The starting design is a 69-residue minibinder with three helices, set against a 5'-nucleotidase C-terminal domain-containing protein from Sphingobacterium. All structures and binding outcomes here are computed, not measured.

Target sequence: MNNSIVEDTAISNYINPYRTQLEAKMNEVIGISTENMIHNRNLPESLLSNFFVDAMMGIGRKIDPEVDFSMATKDGIRSNIKAGDITVGTIFEFMPFENLFVVLELKGSDVLRLADFIAESNGQPIGNAQILIKDKKLQDFKIAGKNIDPNKTYKLITYDFIANGGDHVRGLENPVKKTTSTQLVREGLIDYIQGISKSGKKIESKLDGRVKIIQ

Starting design: MTVKQVFAYKFVLEKKVETTKKGSKGYKRYKKAFKLYRKLPSDHSFFEDTPENLKLEKKLKKAFKKFMQ

Backbone model:
């Protein structure tokens, strides 16, 4: 990511008439975070990761009420969310990609292949699920506290880049069903945060040991 | 290309369409440019300075300039 760009003069001239509106939109407050939510790729779990995938559970269940769990990758998280005001700009920096939500119906055997990948990569963000990892090997994987039946199907909310094998994710290649939403992940996050704020609540997250590495 | 540049370009394209008559040459140019910008930063490597991404950045900036003319 490169943040020191000298802008083309012609492009600057085209943007300048919109700068006041642009800055107003960028700085539009959509909610308040109670905590510094910090991204650290070296940790198995973070407040930011948990917030993201828990938000995806809520958004996903509006798309399909039977969504069982959510997943993202650490590399898809591009910026922290500090305590205090969350703006439209905050979410653009957090998830700057034009990804669409995808619901995948997966055989339990493929869910276990996905869990193997998560273990091999020392953890990825997951919601409504729990993973235990030792020496980059899967020890246990649960959805809603329950073991995976390889012969059942499970519905995953994720996004198109991941669903297509981005970030080397495995297990998602042969879904029983794949539904691509018209909703951008970033738009869904903005709507989710605004919904919490309209209910009079602030954005919170917690560590609950959902991604755990043991010796 | 930076996240702020992508945001700015998309914002300007969206605002310009509000003042562009449907069916006009300008509207058709906007729709083409907007489709390009909407789908391009979907790969997690998009903001890296690879040869492919630098070529794509040039194409995006050229399309933006052409629409705004």

The binder's first helix lays F7, F11 and V12 on a largely hydrophobic helical surface that includes target I15, Y18, L22 and F92. Its third helix covers target I11 and Y14. The end of its second helix and the following loop meet the target loop from P96 to N99.

Each variant is compared with the template, the best design so far, which is initially the starting design.

## Variant 1: Q5G

Weaker or stronger: the binder with Q5G?

Prediction: Neither. Q5, in the binder's first helix, rests against target I5, whereas glycine has no side chain and keeps no lasting contact. Elsewhere, binder Y9 and P41 lose hydrogen bonds to target E7 and E98, respectively, while binder Y37 gains one to E98. These shifts may offset each other. A tie leaves the template unchanged.

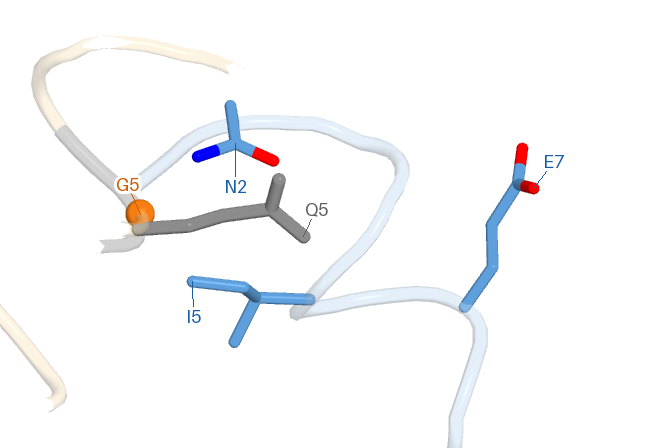
Q5G near target N2, I5 and E7, with the old side chain gray, the new residue orange and target residues blue. The close-ups each come from a single predicted structure, whose polar contacts are dashed; some don't hold up in repeat predictions, and the text doesn't count them.

## Variant 2: D49E

Does D49E reduce binding to the target?

Prediction: No, binding holds. The edit lengthens a binder loop side chain by one carbon and preserves its negative charge. Neither version steadily touches the target, which probably explains the tolerance.

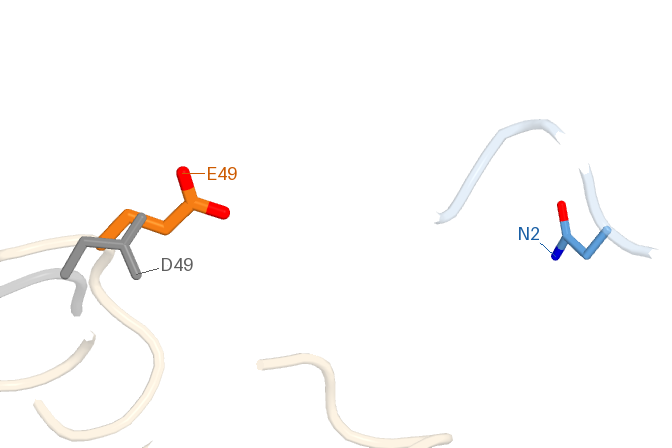
D49E with target N2.

## Variant 3: M1E

True or false: the M1E variant binds less tightly than the template.

Prediction: True, it binds far less tightly. The binder's first residue has no stable target contact as methionine, yet with glutamate the binder cannot be placed reliably. The contacts do not explain this loss.

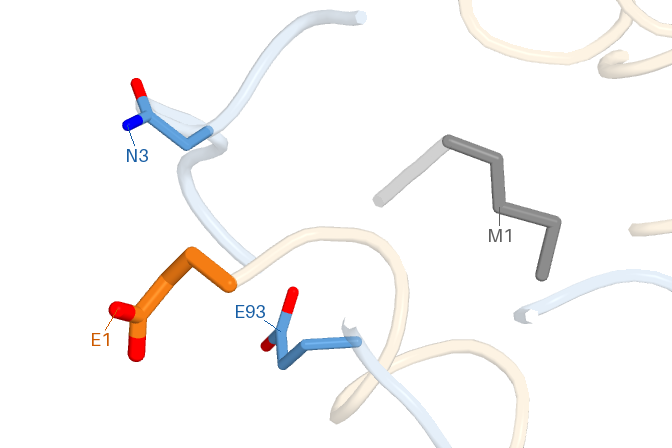
M1E laid onto the template's pose, near target N3 and E93.

## Variant 4: H44L

Does H44L impair binding to the target?

Prediction: Yes, binding is impaired. From the loop after the second helix, binder H44 nestles among target D75, G76, F97, Y159 and F161 and hydrogen-bonds to D167. Leucine keeps the first three contacts and adds target R78, but loses the rest. Its nonpolar side chain cannot form the hydrogen bond, a likely part of the cost.

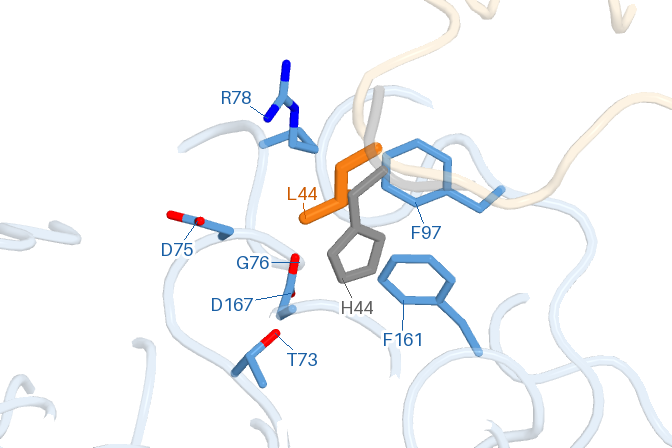
H44L among target T73, D75, G76, R78, F97, F161 and D167.

## Variant 5: T2I

Is the binder weaker or stronger with T2I?

Prediction: Much weaker. Binder T2, just ahead of the first helix, touches target I5. Isoleucine loses that contact, and hydrogen bonds to target E7 and E98 disappear, although new contacts form elsewhere. Threonine often caps the start of a helix with its hydroxyl, so isoleucine may unsettle this end of the binder.

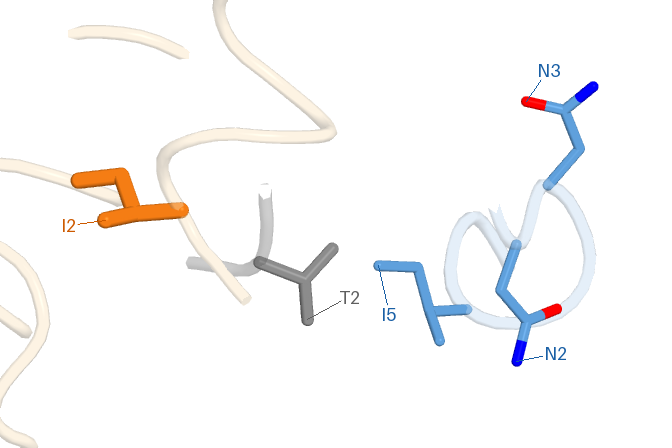
T2I near target N2, N3 and I5.

## Variant 6: F11D

Does F11D reduce binding?

Prediction: Yes, it reduces it sharply. In the template's first helix, F11 lies against target Q21, L22 and K25. With aspartate, no dependable bound arrangement emerges. A short, charged side chain probably cannot replace the ring's broad nonpolar surface, even with a target lysine nearby.

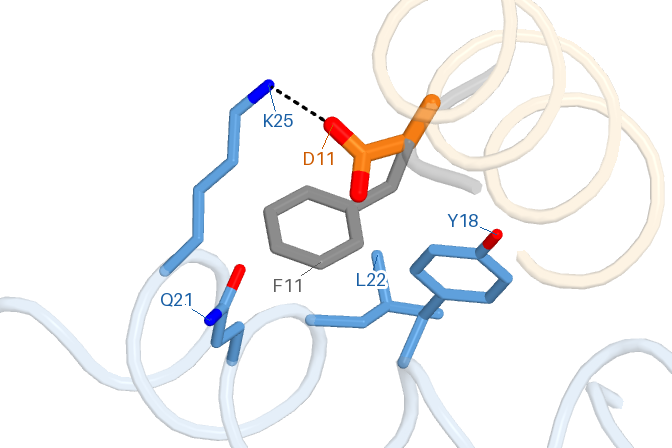
F11D facing target Y18, Q21, L22 and K25.

## Variant 7: H44M

True or false: H44M loosens the binder's hold on the target.

Prediction: True, it binds less tightly. Methionine at this loop position still reaches target G76, F97 and F161, but gives up D75, Y159 and the hydrogen bond to D167. Together with leucine, it suggests that hydrophobic bulk is no substitute for histidine's flat, polar ring.

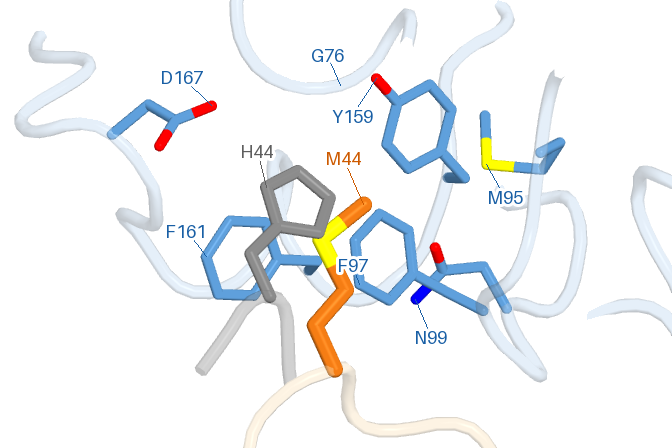
H44M among target G76, F97, Y159, F161 and D167.

## Variant 8: F7I

Does F7I impair binding?

Prediction: No; binding is left intact. In the first helix, binder F7 contacts target L22, M26, V88 and F92. Isoleucine retains only M26 and F92, so a smaller hydrophobic side chain appears sufficient for this patch. The template keeps phenylalanine.

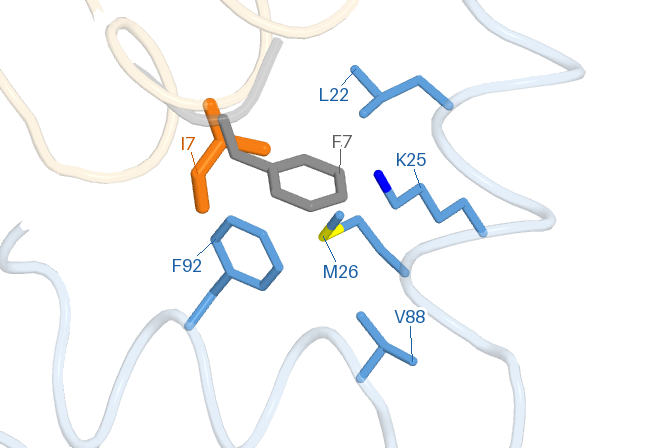
F7I against target L22, K25, M26, V88 and F92.

## Variant 9: F11E

Weaker or stronger: the binder carrying F11E?

Prediction: Far weaker. Glutamate reaches farther than aspartate, but the binder again has no reliable placement. The likely problem is shared: the ring that covers target Q21, L22 and K25 is gone, and a carboxylate is costly to shield from water.

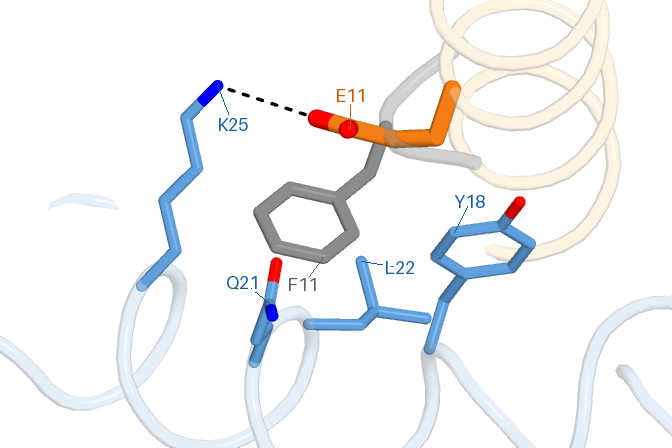
F11E beside target Y18, Q21, L22 and K25.

## Variant 10: K16I

Does K16I reduce binding to the target?

Prediction: Yes, it reduces it greatly. K16, in the binder's first helix, only grazes target Y18, yet isoleucine leaves the binder's position uncertain. The edit trades a flexible, charged side chain for a branched, nonpolar one, but so faint a contact cannot account for the drop.

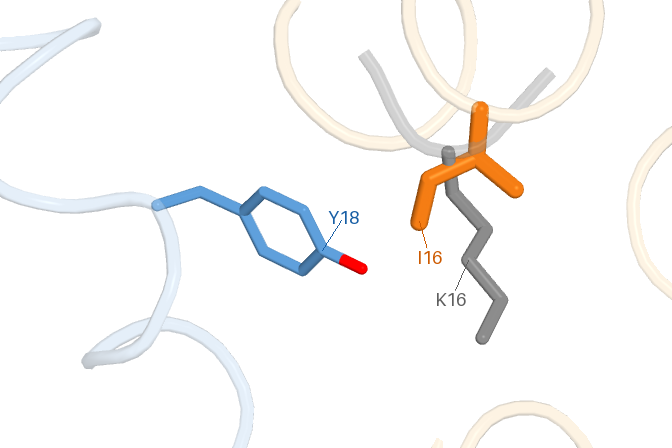
K16I near target Y18.

## Variant 11: F11L

True or false: the F11L variant binds less tightly than the template.

Prediction: True, and by a wide margin. Leucine preserves hydrophobic character opposite target Q21, L22 and K25, but still yields no trustworthy complex. Added charge therefore cannot explain all the losses at this position. The size and flat shape of phenylalanine seem to matter.

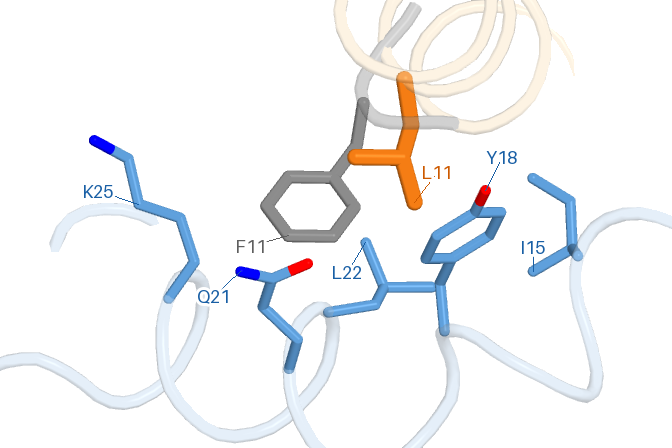
F11L with target I15, Y18, Q21, L22 and K25.

## Variant 12: F64V

Does F64V impair binding to the target?

Prediction: No; binding stays about level. F64, in the binder's third helix, spans target I11, Y14 and I15, while the smaller valine reaches only I11. Contacts also shift elsewhere, and gains such as a salt bridge from binder K61 to target D8 may compensate. The starting design remains the template.

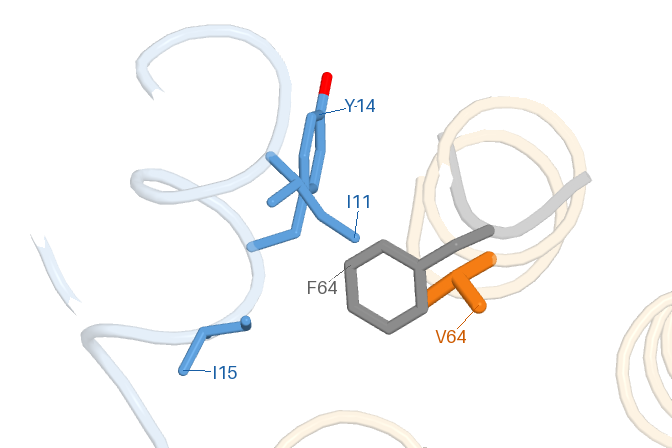
F64V against target I11, Y14 and I15.

## Variant 13: F46A

Weaker or stronger: the binder with F46A?

Prediction: Stronger. Binder F46 makes no persistent target contact from its loop, whereas alanine settles against target F97. Removing bulk may let the loop sit more comfortably.

Binder M68 also reaches target Y18, and binder Y37 hydrogen-bonds to target E98, while backbone hydrogen bonds to target E98 and N99 are lost. The Y37 bond appears with Q5G and F64V too, so it is unlikely to explain the gain alone. F46A is carried into the template.

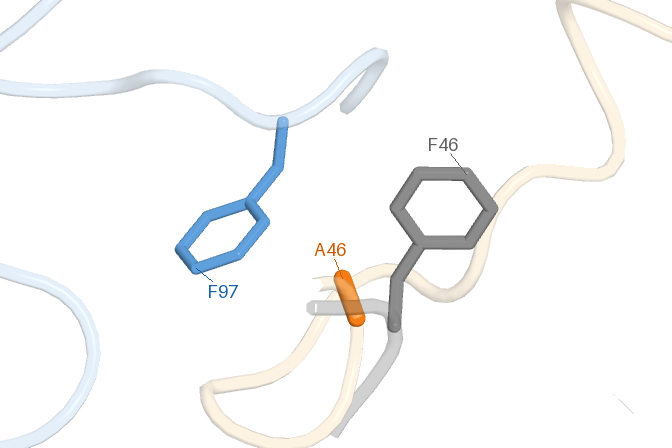
F46A beside target F97.

## Variant 14: P41L

Does P41L reduce binding?

Prediction: No, it increases it. In the new template, P41 lies near the end of the second helix and merely brushes target F97. Leucine rests against target E98 and forms a backbone-to-backbone hydrogen bond with it. Binder S42 regains its bond to target N99, and binder K10 and H44 pick up contacts with target E98 and G76, respectively.

Proline restricts the backbone and lacks an amide hydrogen, so replacing it may help this helix end fit the target loop. The template now carries F46A and P41L.

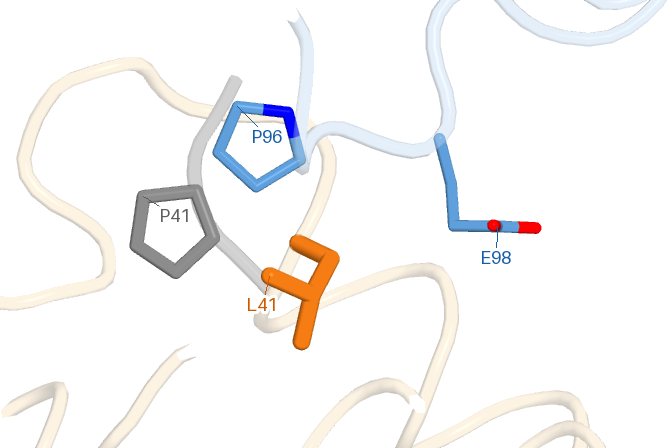
P41L near target P96 and E98, with the previous binder laid onto the new pose.

## Variant 15: K65R

True or false: the K65R variant binds less tightly than the template.

Prediction: False; binding is roughly equal. In the third helix, binder K65 forms a salt bridge with target D8 and lies along A10, I11 and Y14. Arginine, though also positive, keeps only the last two contacts, suggesting that the bridge is dispensable. The template retains lysine.

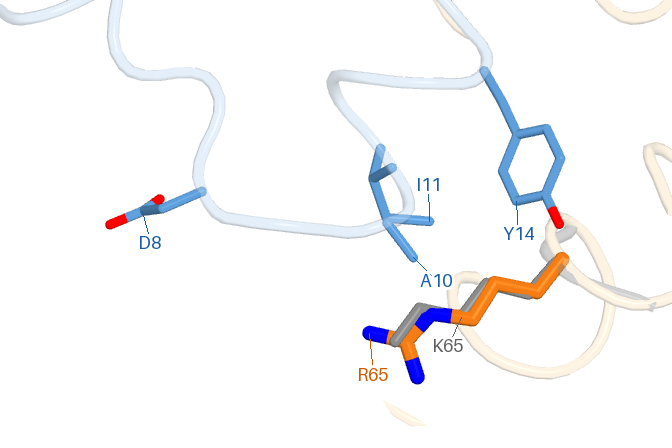
K65R with target D8, A10, I11 and Y14.

## Variant 16: F47M

Does F47M impair binding?

Prediction: No; binding is preserved. Binder loop residue F47 covers target P96 and F97, while methionine touches only P96. A flexible nonpolar side chain seems adequate, perhaps because binder H44 and A46 also cover target F97. The edit is not kept.

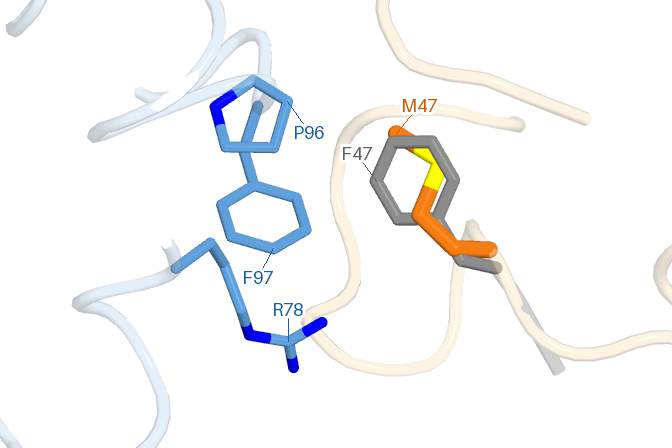
F47M near target R78, P96 and F97.

## Variant 17: R29E

Is the binder weaker or stronger with R29E?

Prediction: Neither. The edit reverses a charge in the binder's second helix, probably too far from the interface to matter, as neither side chain holds a target contact. Binder Q5 gains a contact with target I5 without evident benefit, and the template stands.

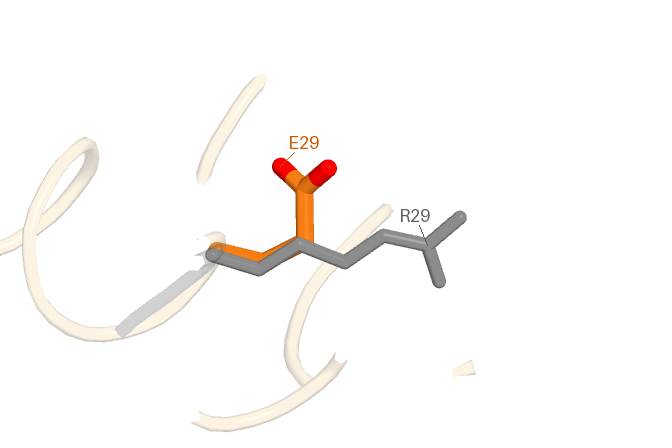
R29E, with no target residue close enough to be drawn.

## Variant 18: V6I

Does V6I reduce binding to the target?

Prediction: No, binding holds. In the first helix, binder V6 touches target F92, and the slightly larger isoleucine meets target P96 instead. One nonpolar contact apparently replaces another. Binder Y37 loses its hydrogen bond to target E98 at no clear cost. The template keeps valine.

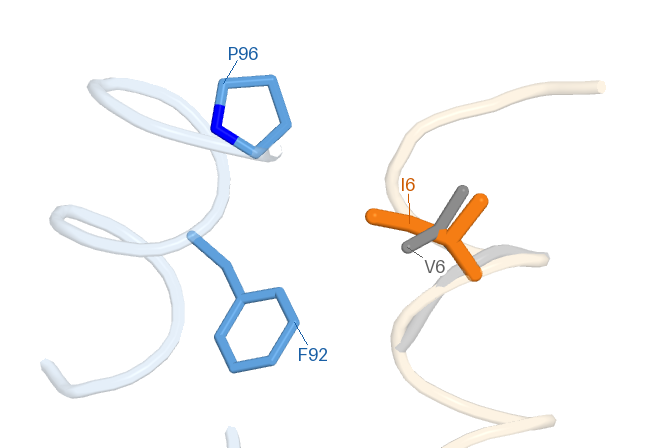
V6I near target F92 and P96.

## The final design

The best design combines F46A and P41L. It is predicted to bind far better than the starting design, and its interface is modelled with confidence.

Final sequence: MTVKQVFAYKFVLEKKVETTKKGSKGYKRYKKAFKLYRKLLSDHSAFEDTPENLKLEKKLKKAFKKFMQ

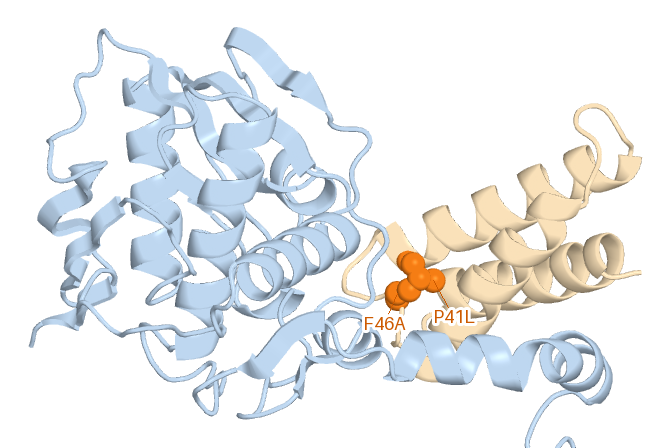
The final complex, with the target pale blue, the binder pale orange and the changed side chains, L41 and A46, as orange spheres.

## What this target wants from a binder

The predictions favor hydrophobic coverage of the target's helices, especially phenylalanine at binder position 11 against target Y18, Q21, L22 and K25. Binder positions 6, 7, 47 and 64 also supply nonpolar contacts, but each tolerates the one hydrophobic alternative tried.

At the target's loops, they favor histidine at binder position 44, which combines ring packing with a hydrogen bond to target D167. They also prefer a small alanine at 46 beside target F97, and, alongside that alanine, leucine over proline at 41 next to target E98.

The edits to avoid, by these predictions, are acidic residues or leucine at binder position 11, and leucine or methionine at 44. M1E, T2I and K16I also bring large predicted losses, so a residue with little target contact is not necessarily free to change.